User: Which surface does this antibody Fv cover on its target, a helix-turn-helix transcriptional regulator from Mycobacteriaceae?

Target: MAVPVPLTLETIMSTKDTLTSAEAAEMLGVSPSTLATYRYRGTSPKYTRIGHRTVVYSRRDVERYIKARDAAKAWRDKTR

Starting Fv: VH: EVQLVQSGAEVKKPGASVKVSCKASGYDFIFSLFHWVRQAPGQGLEWIGGINALFGTTFYRRKFQGRVTMTADTSTSTVYMELSSLRSEDTAVYYCARILMYVPDYHVYWGQGTLVTVSS VL: DVQVTQSPSSLSASVGDRVTITCRSSQSIDDEYVKNMLSWYLHKPGKAPQLLIYEASKRASGVPDRFSGSGSGTDFTLTISSLQPEDFATYYCQQLNEFTWTFGQGTKVEIK

The predicted pose of the binder on its target:
């Protein structure tokens, strides 16, 4: 059995289920600055603040947000 | 056009509850963040709380925690604010406000206001 | 809790005057990317609040050029360069922090 790798903040944040702000922004196709603005507006995907300037996102919540966004965009295109 | 239409004026006794509705149109309902703000006579604007229609999460100003409940009904595109244990100082005009998700510009859309009067 | 304080509480002015209202927040935003989430509203009796300025200095759509915002950190200013008859109202600053809205106590601008 290989020696266990200690869990670090970087390791935890790199799991498929947990995203950094930069990773979430990349999935959303926006800049990290734009995603931060959305957080302060209250219109971002759900996130958890884990440090002074550090937030994390659930991959599932970001995917749900993207699915809803794409559906809304498609609806708007059909109704114009 | 994005529109918010609120329910009509209410007169209540102290100790009762009031439930104000805000019907939204002109954009897909769940892609919105709704806020509630009130103004008592001679007073400034006071934020009460809000609800994220997409995730169904609520957030309340601490002053109102325990007395306010906000809900969303997707089937009728309506959000509700219920305030319980009413007091005379709860007499105010109550406004709903809406922020749209997935639009590039920042806009806040407001309902017309609902007068709630609490008197014995 | 964030506290937001406006100055003055009221003022009297004439059409054409330059009007300045200040807003101080008890906390600044400490963020890598976002510096200012301060908005200004105009409110008249019997009408819904109207957004004038967001993110300290960005004019909302349809708002006349005479309205401008400035400031950063904890200190912010709304300026009306030439007051018009329709500008007699109460003005509120508002700080956004995630889901929380914090309004100042308001500044009433009255006709002299």
């Amino acid at each position: 059995m290989a020696v266990p790798v200690p869990l670090t903040l970087e390791t935890i944040m790199s799991t498929k289920d947990t995203l950094t702000s930069a990773e979430a922004a990349e999935m959303l196709g926006v800049s990290p600055s734009t995603l931060a603005t959305y957080r302060y507006r209250g219109t971002s995907p759900k996130y958890t603040r884990i440090g002074h300037r550090t937030v994390v996102y659930s991959r599932r919540d970001v995917e749900r947000y993207i699915k809803a966004r794409d559906a809304a965009k498609a609806w708007r295109d059909k109704t114009r | 056009e994005v529109q918010l239409v609120q329910s009509g004026a209410e007169v209540k006794k102290p100790g009762a509850s009031v439930k104000v509705s805000c019907k939204a149109s002109g954009y897909d309902f769940i892609f919105s963040l709704f806020h509630w703000v009130r103004q008592a006579p001679g007073q400034g604007l006071e934020w009460i709380g809000g609800i994220n229609a997409l995730f169904g999460t609520t957030f309340y100003r601490r002053k109102f925690q325990g007395r306010v409940t906000m809900t969303a009904d997707t089937s009728t595109s309506t959000v509700y604010m219920e305030l319980s244990s009413l007091r005379s100082e709860d007499t105010a005009v109550y406004y709903c406000a809406r922020i749209l998700m997935y639009v590039p510009d920042y806009h806040v859309y407001w309902g017309q206001g609902t007068l709630v009067t609490v008197s014995s | 809790d964030v506290q937001v304080t406006q100055s003055p509480s009221s003022l009297s002015a004439s059409v054409g005057d330059r009007v300045t209202i200040t807003c101080r927040s008890s906390q600044s935003i400490d963020d890598e990317y976002v510096k200012n989430m301060l908005s200004w509203y105009l409110h008249k009796p019997g009408k819904a609040p109207q957004l004038l300025i967001y993110e300290a200095s960005k004019r909302a759509s349809g708002v006349p050029d005479r309205f401008s915002g400035s400031g950063s950190g904890t200190d912010f200013t709304l300026t009306i360069s030439s007051l018009q008859p329709e500008d007699f109202a109460t003005y509120y600053c508002q700080q956004l922090n995630e889901f929380t809205w914090t309004f100042g106590q308001g500044t009433k601008v009255e006709i002299k």

Advisor: The light chain covers the target helix carrying Y40 and R41 and reaches R49 and R53. The heavy chain covers the G42–T43 loop and the helical face from Y65 to R76. Numbering is sequential along each chain, and residues without a chain label are the target's. All structures and binding outcomes here are computed, not measured.

User: Where does a mutant with heavy-chain F31->N and F55->R plus light-chain D31->E and E55->R stand against this starting baseline?

Advisor: Far behind in predicted binding. Originally, heavy-chain F31 rests against A68 and A72, light-chain D31 hydrogen-bonds to Y40, and light-chain E55 pairs with R41. Arginine could repel R41, but no reliable pose emerges to single out a cause.

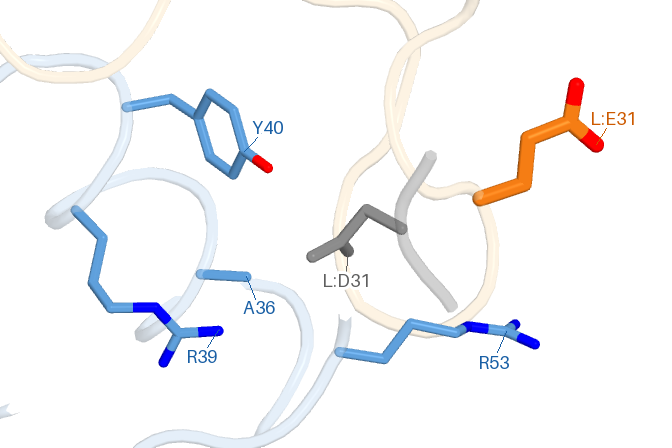
Light-chain D31->E near Y40 and R53, with the old side chain gray, the new orange and target residues blue. Dashes in these pictures mark polar contacts in a single prediction; the description keeps to bonds found in a majority of the models.

User: Should I expect light-chain Y33->T, M37->Y, E55->Y and F99->Y to leave binding intact?

Advisor: No, predicted binding is far worse. The original residues respectively meet the P32–A36 stretch, Y40, R41 and G42. The mutant cannot be placed with confidence, so lost charge pairing and crowding are only possibilities.

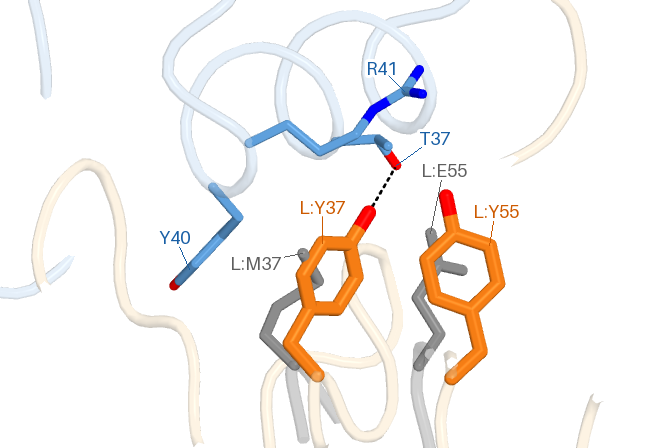
Light-chain M37->Y and E55->Y near target T37, Y40 and R41.

User: Light-chain M37->H would impair recognition. True?

Advisor: Not true; predicted recognition stays steady. Histidine keeps methionine's contact with Y40 and adds T37, but losses elsewhere, including the light-chain E98 salt bridge to R49, may offset that. Methionine stays.

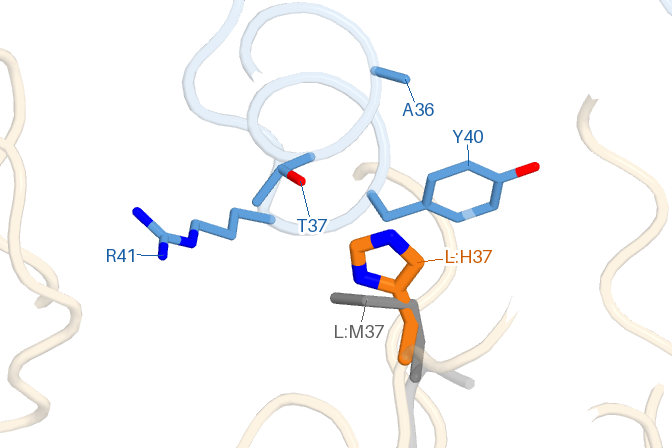
Light-chain M37->H near target T37 and Y40.

User: Are heavy-chain L33->F and L54->I together expected to enhance or reduce affinity?

Advisor: They are expected to reduce it greatly. Heavy-chain L33 sits against G42, which phenylalanine only grazes, while either residue at heavy-chain 54 hardly reaches A68. The ring may fit the loop poorly, though neither change is tested alone.

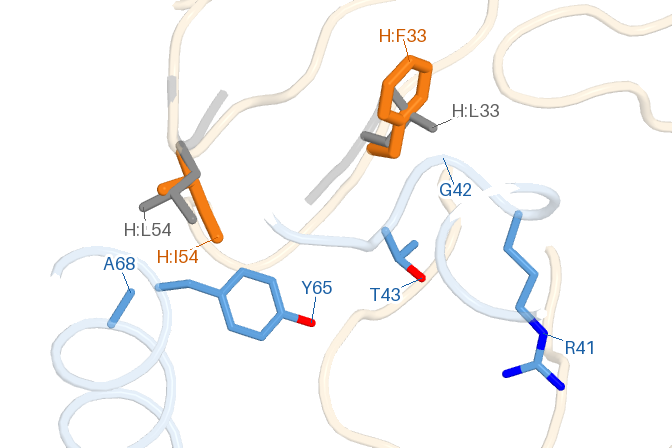
Heavy-chain L33->F and L54->I near target G42 and A68.

User: Where do heavy-chain Y27->E and F55->L with light-chain D30->Y and L96->W leave binding?

Advisor: Far behind the baseline, as modelled. Heavy-chain 27 loses its hydrogen bond to R76, and light-chain 30 loses both its hydrogen bond to H52 and its salt bridge to R53. New contacts, including tryptophan against Y40 and R41, apparently cannot compensate.

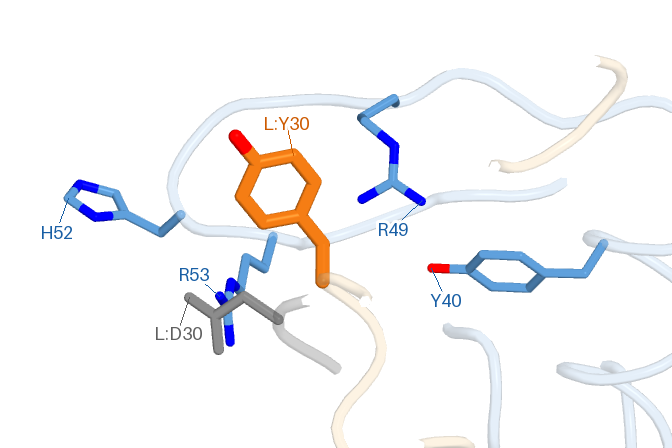
Light-chain D30->Y near target H52 and R53.

User: Would heavy-chain I99->Y with light-chain E55->W preserve binding or alter it?

Advisor: Alter it, much for the worse, in a prediction that yields no dependable pose. Heavy-chain I99 only skims R41 and T43, while light-chain E55 supplies R41's countercharge. Two large rings may crowd that arginine and leave it unpaired.

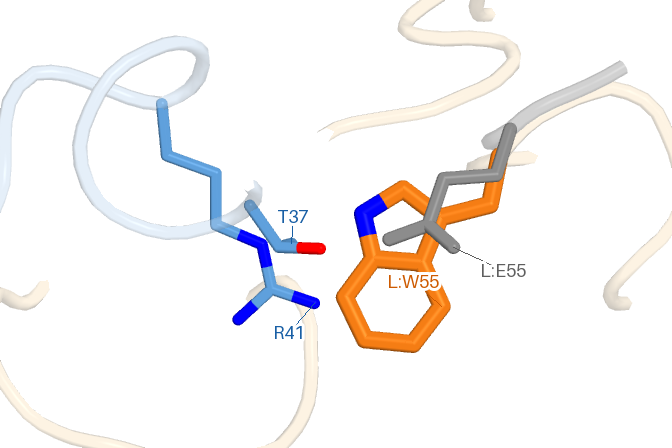
Light-chain E55->W, laid onto the earlier design's pose, near target T37 and R41.

User: Heavy-chain L54->W and Y106->E with light-chain D31->Q and E98->V would impair recognition. True?

Advisor: True, predicted recognition suffers badly. In the baseline, heavy-chain Y106 lies against R41, and light-chain E98 bonds to Y47 and R49. Valine cannot supply those polar bonds, but the mutant's placement is too uncertain to assign blame.

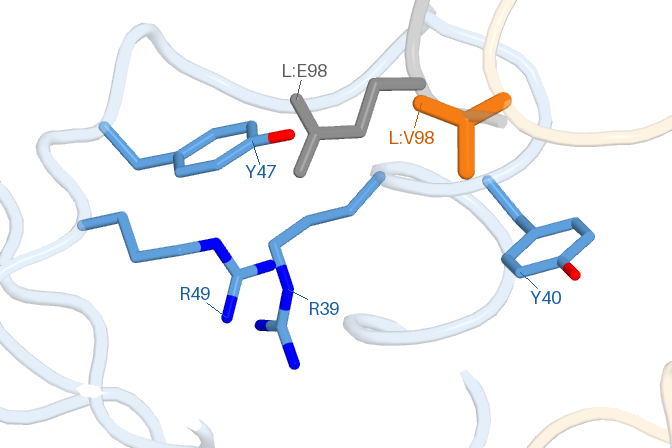
Light-chain E98->V near target Y40, Y47 and R49.

User: Is heavy-chain D28->P with light-chain F99->G expected to raise or lower affinity?

Advisor: It is expected to raise it, and this becomes the baseline. Proline settles against W75, which aspartate scarcely reaches. Glycine gives up phenylalanine's contact with G42 but forms a backbone-to-backbone hydrogen bond with Y40, perhaps because removing the ring allows a closer approach. Either change could be responsible.

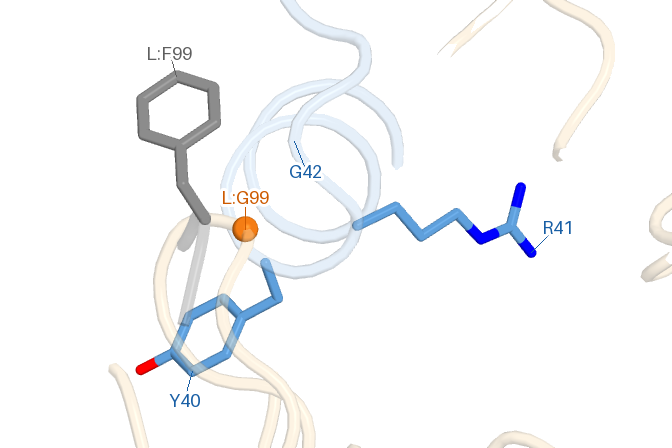
Light-chain F99->G near target Y40, R41 and G42.

User: How does heavy-chain Y102->I compare with that baseline?

Advisor: Level in predicted binding, so it is not kept. Isoleucine retains Y65, A68 and R69 but loses A72 and the backbone hydrogen bond to R76. Gains elsewhere, such as heavy-chain L54 against Y65, may balance this.

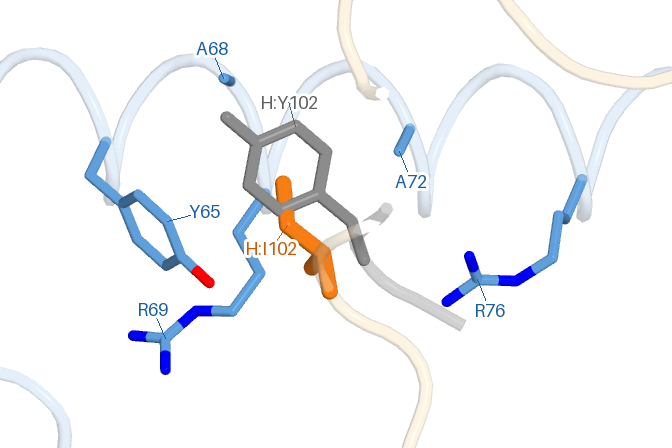
Heavy-chain Y102->I near target Y65, A72 and R76.

User: Should light-chain Y33->W leave binding intact?

Advisor: Yes, predicted binding holds. Tryptophan still covers P32 and S33, which may suffice, although contact with A36 and a backbone hydrogen bond to S33 disappear. The baseline keeps tyrosine.

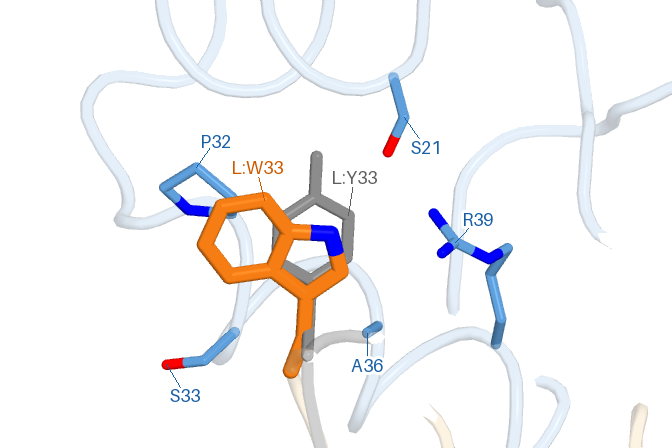
Light-chain Y33->W near target P32, S33 and A36.

User: Is it true that heavy-chain Y102->F would impair recognition?

Advisor: No, predicted recognition improves, and the change is carried forward. Both rings contact Y65, A68, R69 and A72, with the same backbone hydrogen bond to R76. These contacts do not explain the gain; possibly phenylalanine avoids the cost of partly burying a hydroxyl.

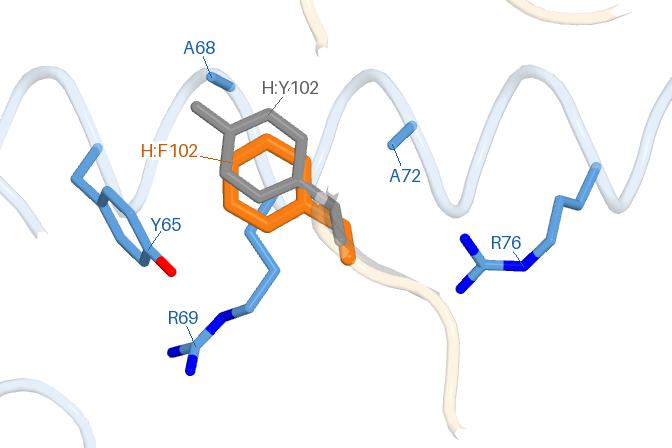
Heavy-chain Y102->F near target Y65, A68, R69 and A72.

User: Is heavy-chain F102->Y with light-chain Y33->P expected to enhance or reduce affinity?

Advisor: It is expected to reduce it. Tyrosine keeps phenylalanine's contacts but undoes a favorable change. Proline touches S33 while losing P32 and the backbone hydrogen bond to S33, which may add to the cost.

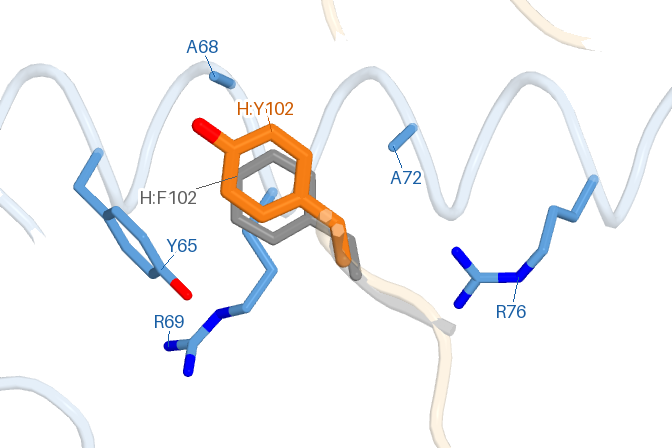
Heavy-chain F102->Y near target Y65, R69 and R76.

User: Where does heavy-chain N52->Y with light-chain I29->W stand?

Advisor: Level with the baseline in the prediction, and neither is kept. Tyrosine trades asparagine's hydrogen bond to the G42 backbone for bonds to the T43 and S44 backbones. Tryptophan meets R49, whereas isoleucine meets Y40. The exchanges may roughly cancel.

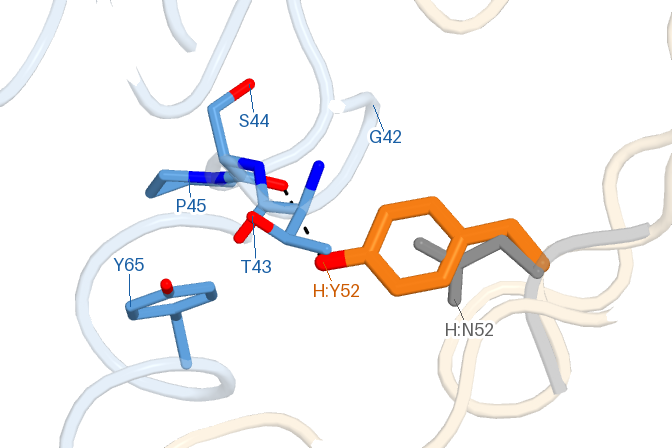
Heavy-chain N52->Y near target G42, T43 and S44.

User: Should I expect heavy-chain L33->V with light-chain E32->D, M37->L and N97->G to alter binding?

Advisor: Yes, predicted binding improves, and all four join the baseline. Aspartate forms a salt bridge with R53, which glutamate only brushes. Valine keeps G42 and T43, leucine keeps Y40 but releases T37, and glycine, like asparagine, hardly meets Y40. Light-chain D31 also gains a hydrogen bond to Y40. The added polar bonds plausibly help, but no change is isolated.

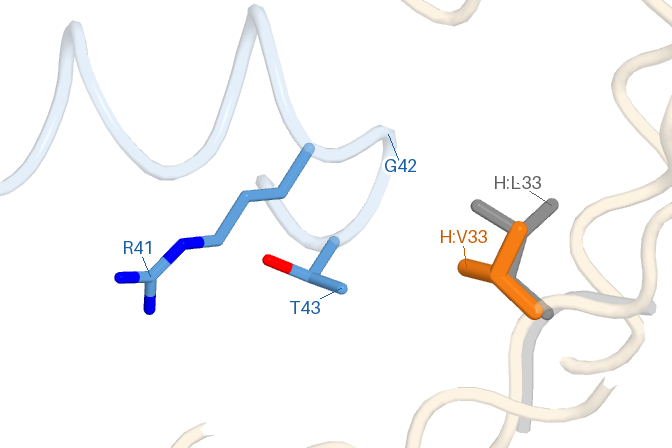
Heavy-chain L33->V near target G42 and T43.

User: Light-chain E98->H would impair recognition. True?

Advisor: Not true; modelled recognition stays about the same. Histidine loses the salt bridge to R49 but hydrogen-bonds to Y40, Y47 and R49, suggesting that polar bonds can substitute for charge here. Glutamate remains.

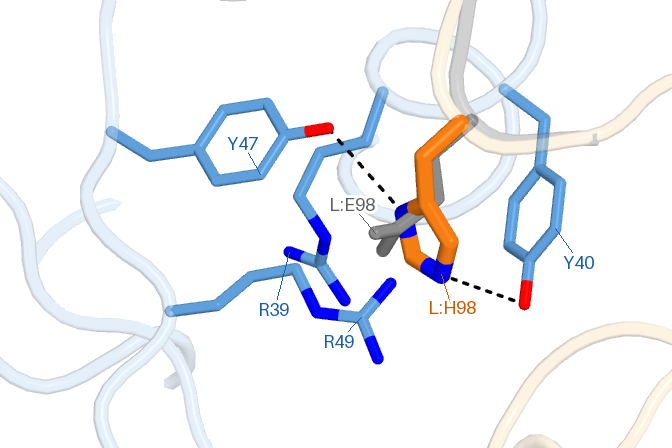
Light-chain E98->H near target Y40, Y47 and R49.

User: Is heavy-chain I99->L with light-chain G97->N expected to raise or lower affinity?

Advisor: It is expected to do neither, so the baseline stands. Leucine turns glancing contacts with R41 and T43 into packing, as asparagine does with Y40. Losses elsewhere, including light-chain D31's hydrogen bond to Y40, may erase any benefit.

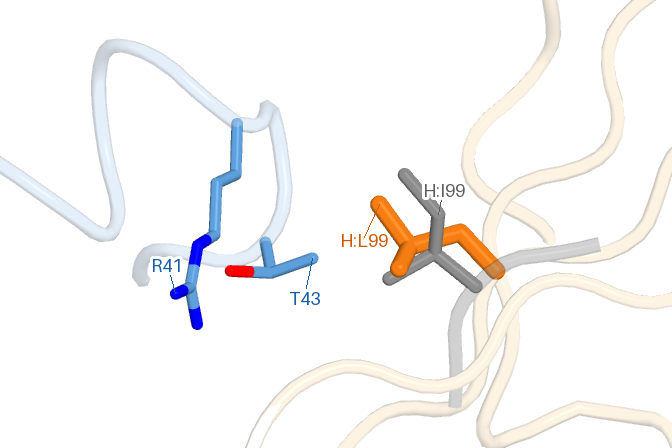
Heavy-chain I99->L near target R41 and T43.

User: Which design comes out best overall?

Advisor: The one carrying heavy-chain D28->P, L33->V and Y102->F with light-chain E32->D, M37->L, N97->G and F99->G. Its predicted binding is far better than the starting design's, and its interface is modelled with confidence.

Sequence: VH: EVQLVQSGAEVKKPGASVKVSCKASGYPFIFSVFHWVRQAPGQGLEWIGGINALFGTTFYRRKFQGRVTMTADTSTSTVYMELSSLRSEDTAVYYCARILMFVPDYHVYWGQGTLVTVSS VL: DVQVTQSPSSLSASVGDRVTITCRSSQSIDDDYVKNLLSWYLHKPGKAPQLLIYEASKRASGVPDRFSGSGSGTDFTLTISSLQPEDFATYYCQQLGEGTWTFGQGTKVEIK

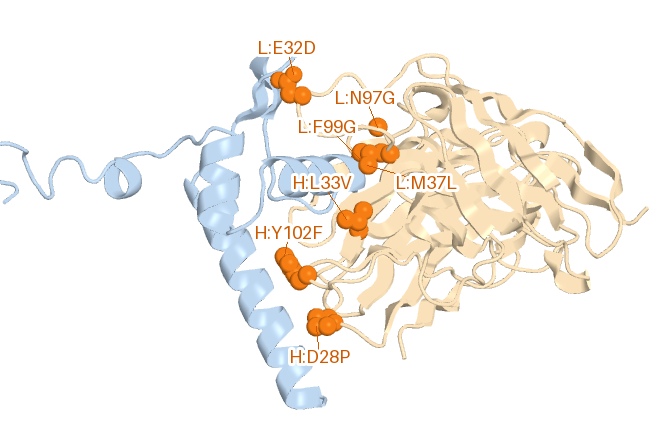
The whole final complex, target pale blue and binder pale orange, with side chains that differ from the start as orange spheres.

User: What does this target want from a binder?

Advisor: The predictions favor surrounding Y40 with aliphatic side chains at light-chain 29, 34, 37 and 96, plus hydrogen bonds from light-chain D31 and the backbone of light-chain G99. Acidic partners suit the nearby arginines: light-chain E55 for R41, light-chain D30 and D32 for R53, and light-chain E98 for R49, where histidine also serves.

On the heavy-chain side, they favor nonpolar packing: heavy-chain F31 and F102 along the Y65–A72 helix, heavy-chain Y27 and P28 against W75, and compact heavy-chain V33 at the G42 loop.

They argue against replacing light-chain E55 with a basic or aromatic residue, or putting rings at heavy-chain 33 or light-chain 30, though each warning comes from mutants with several changes.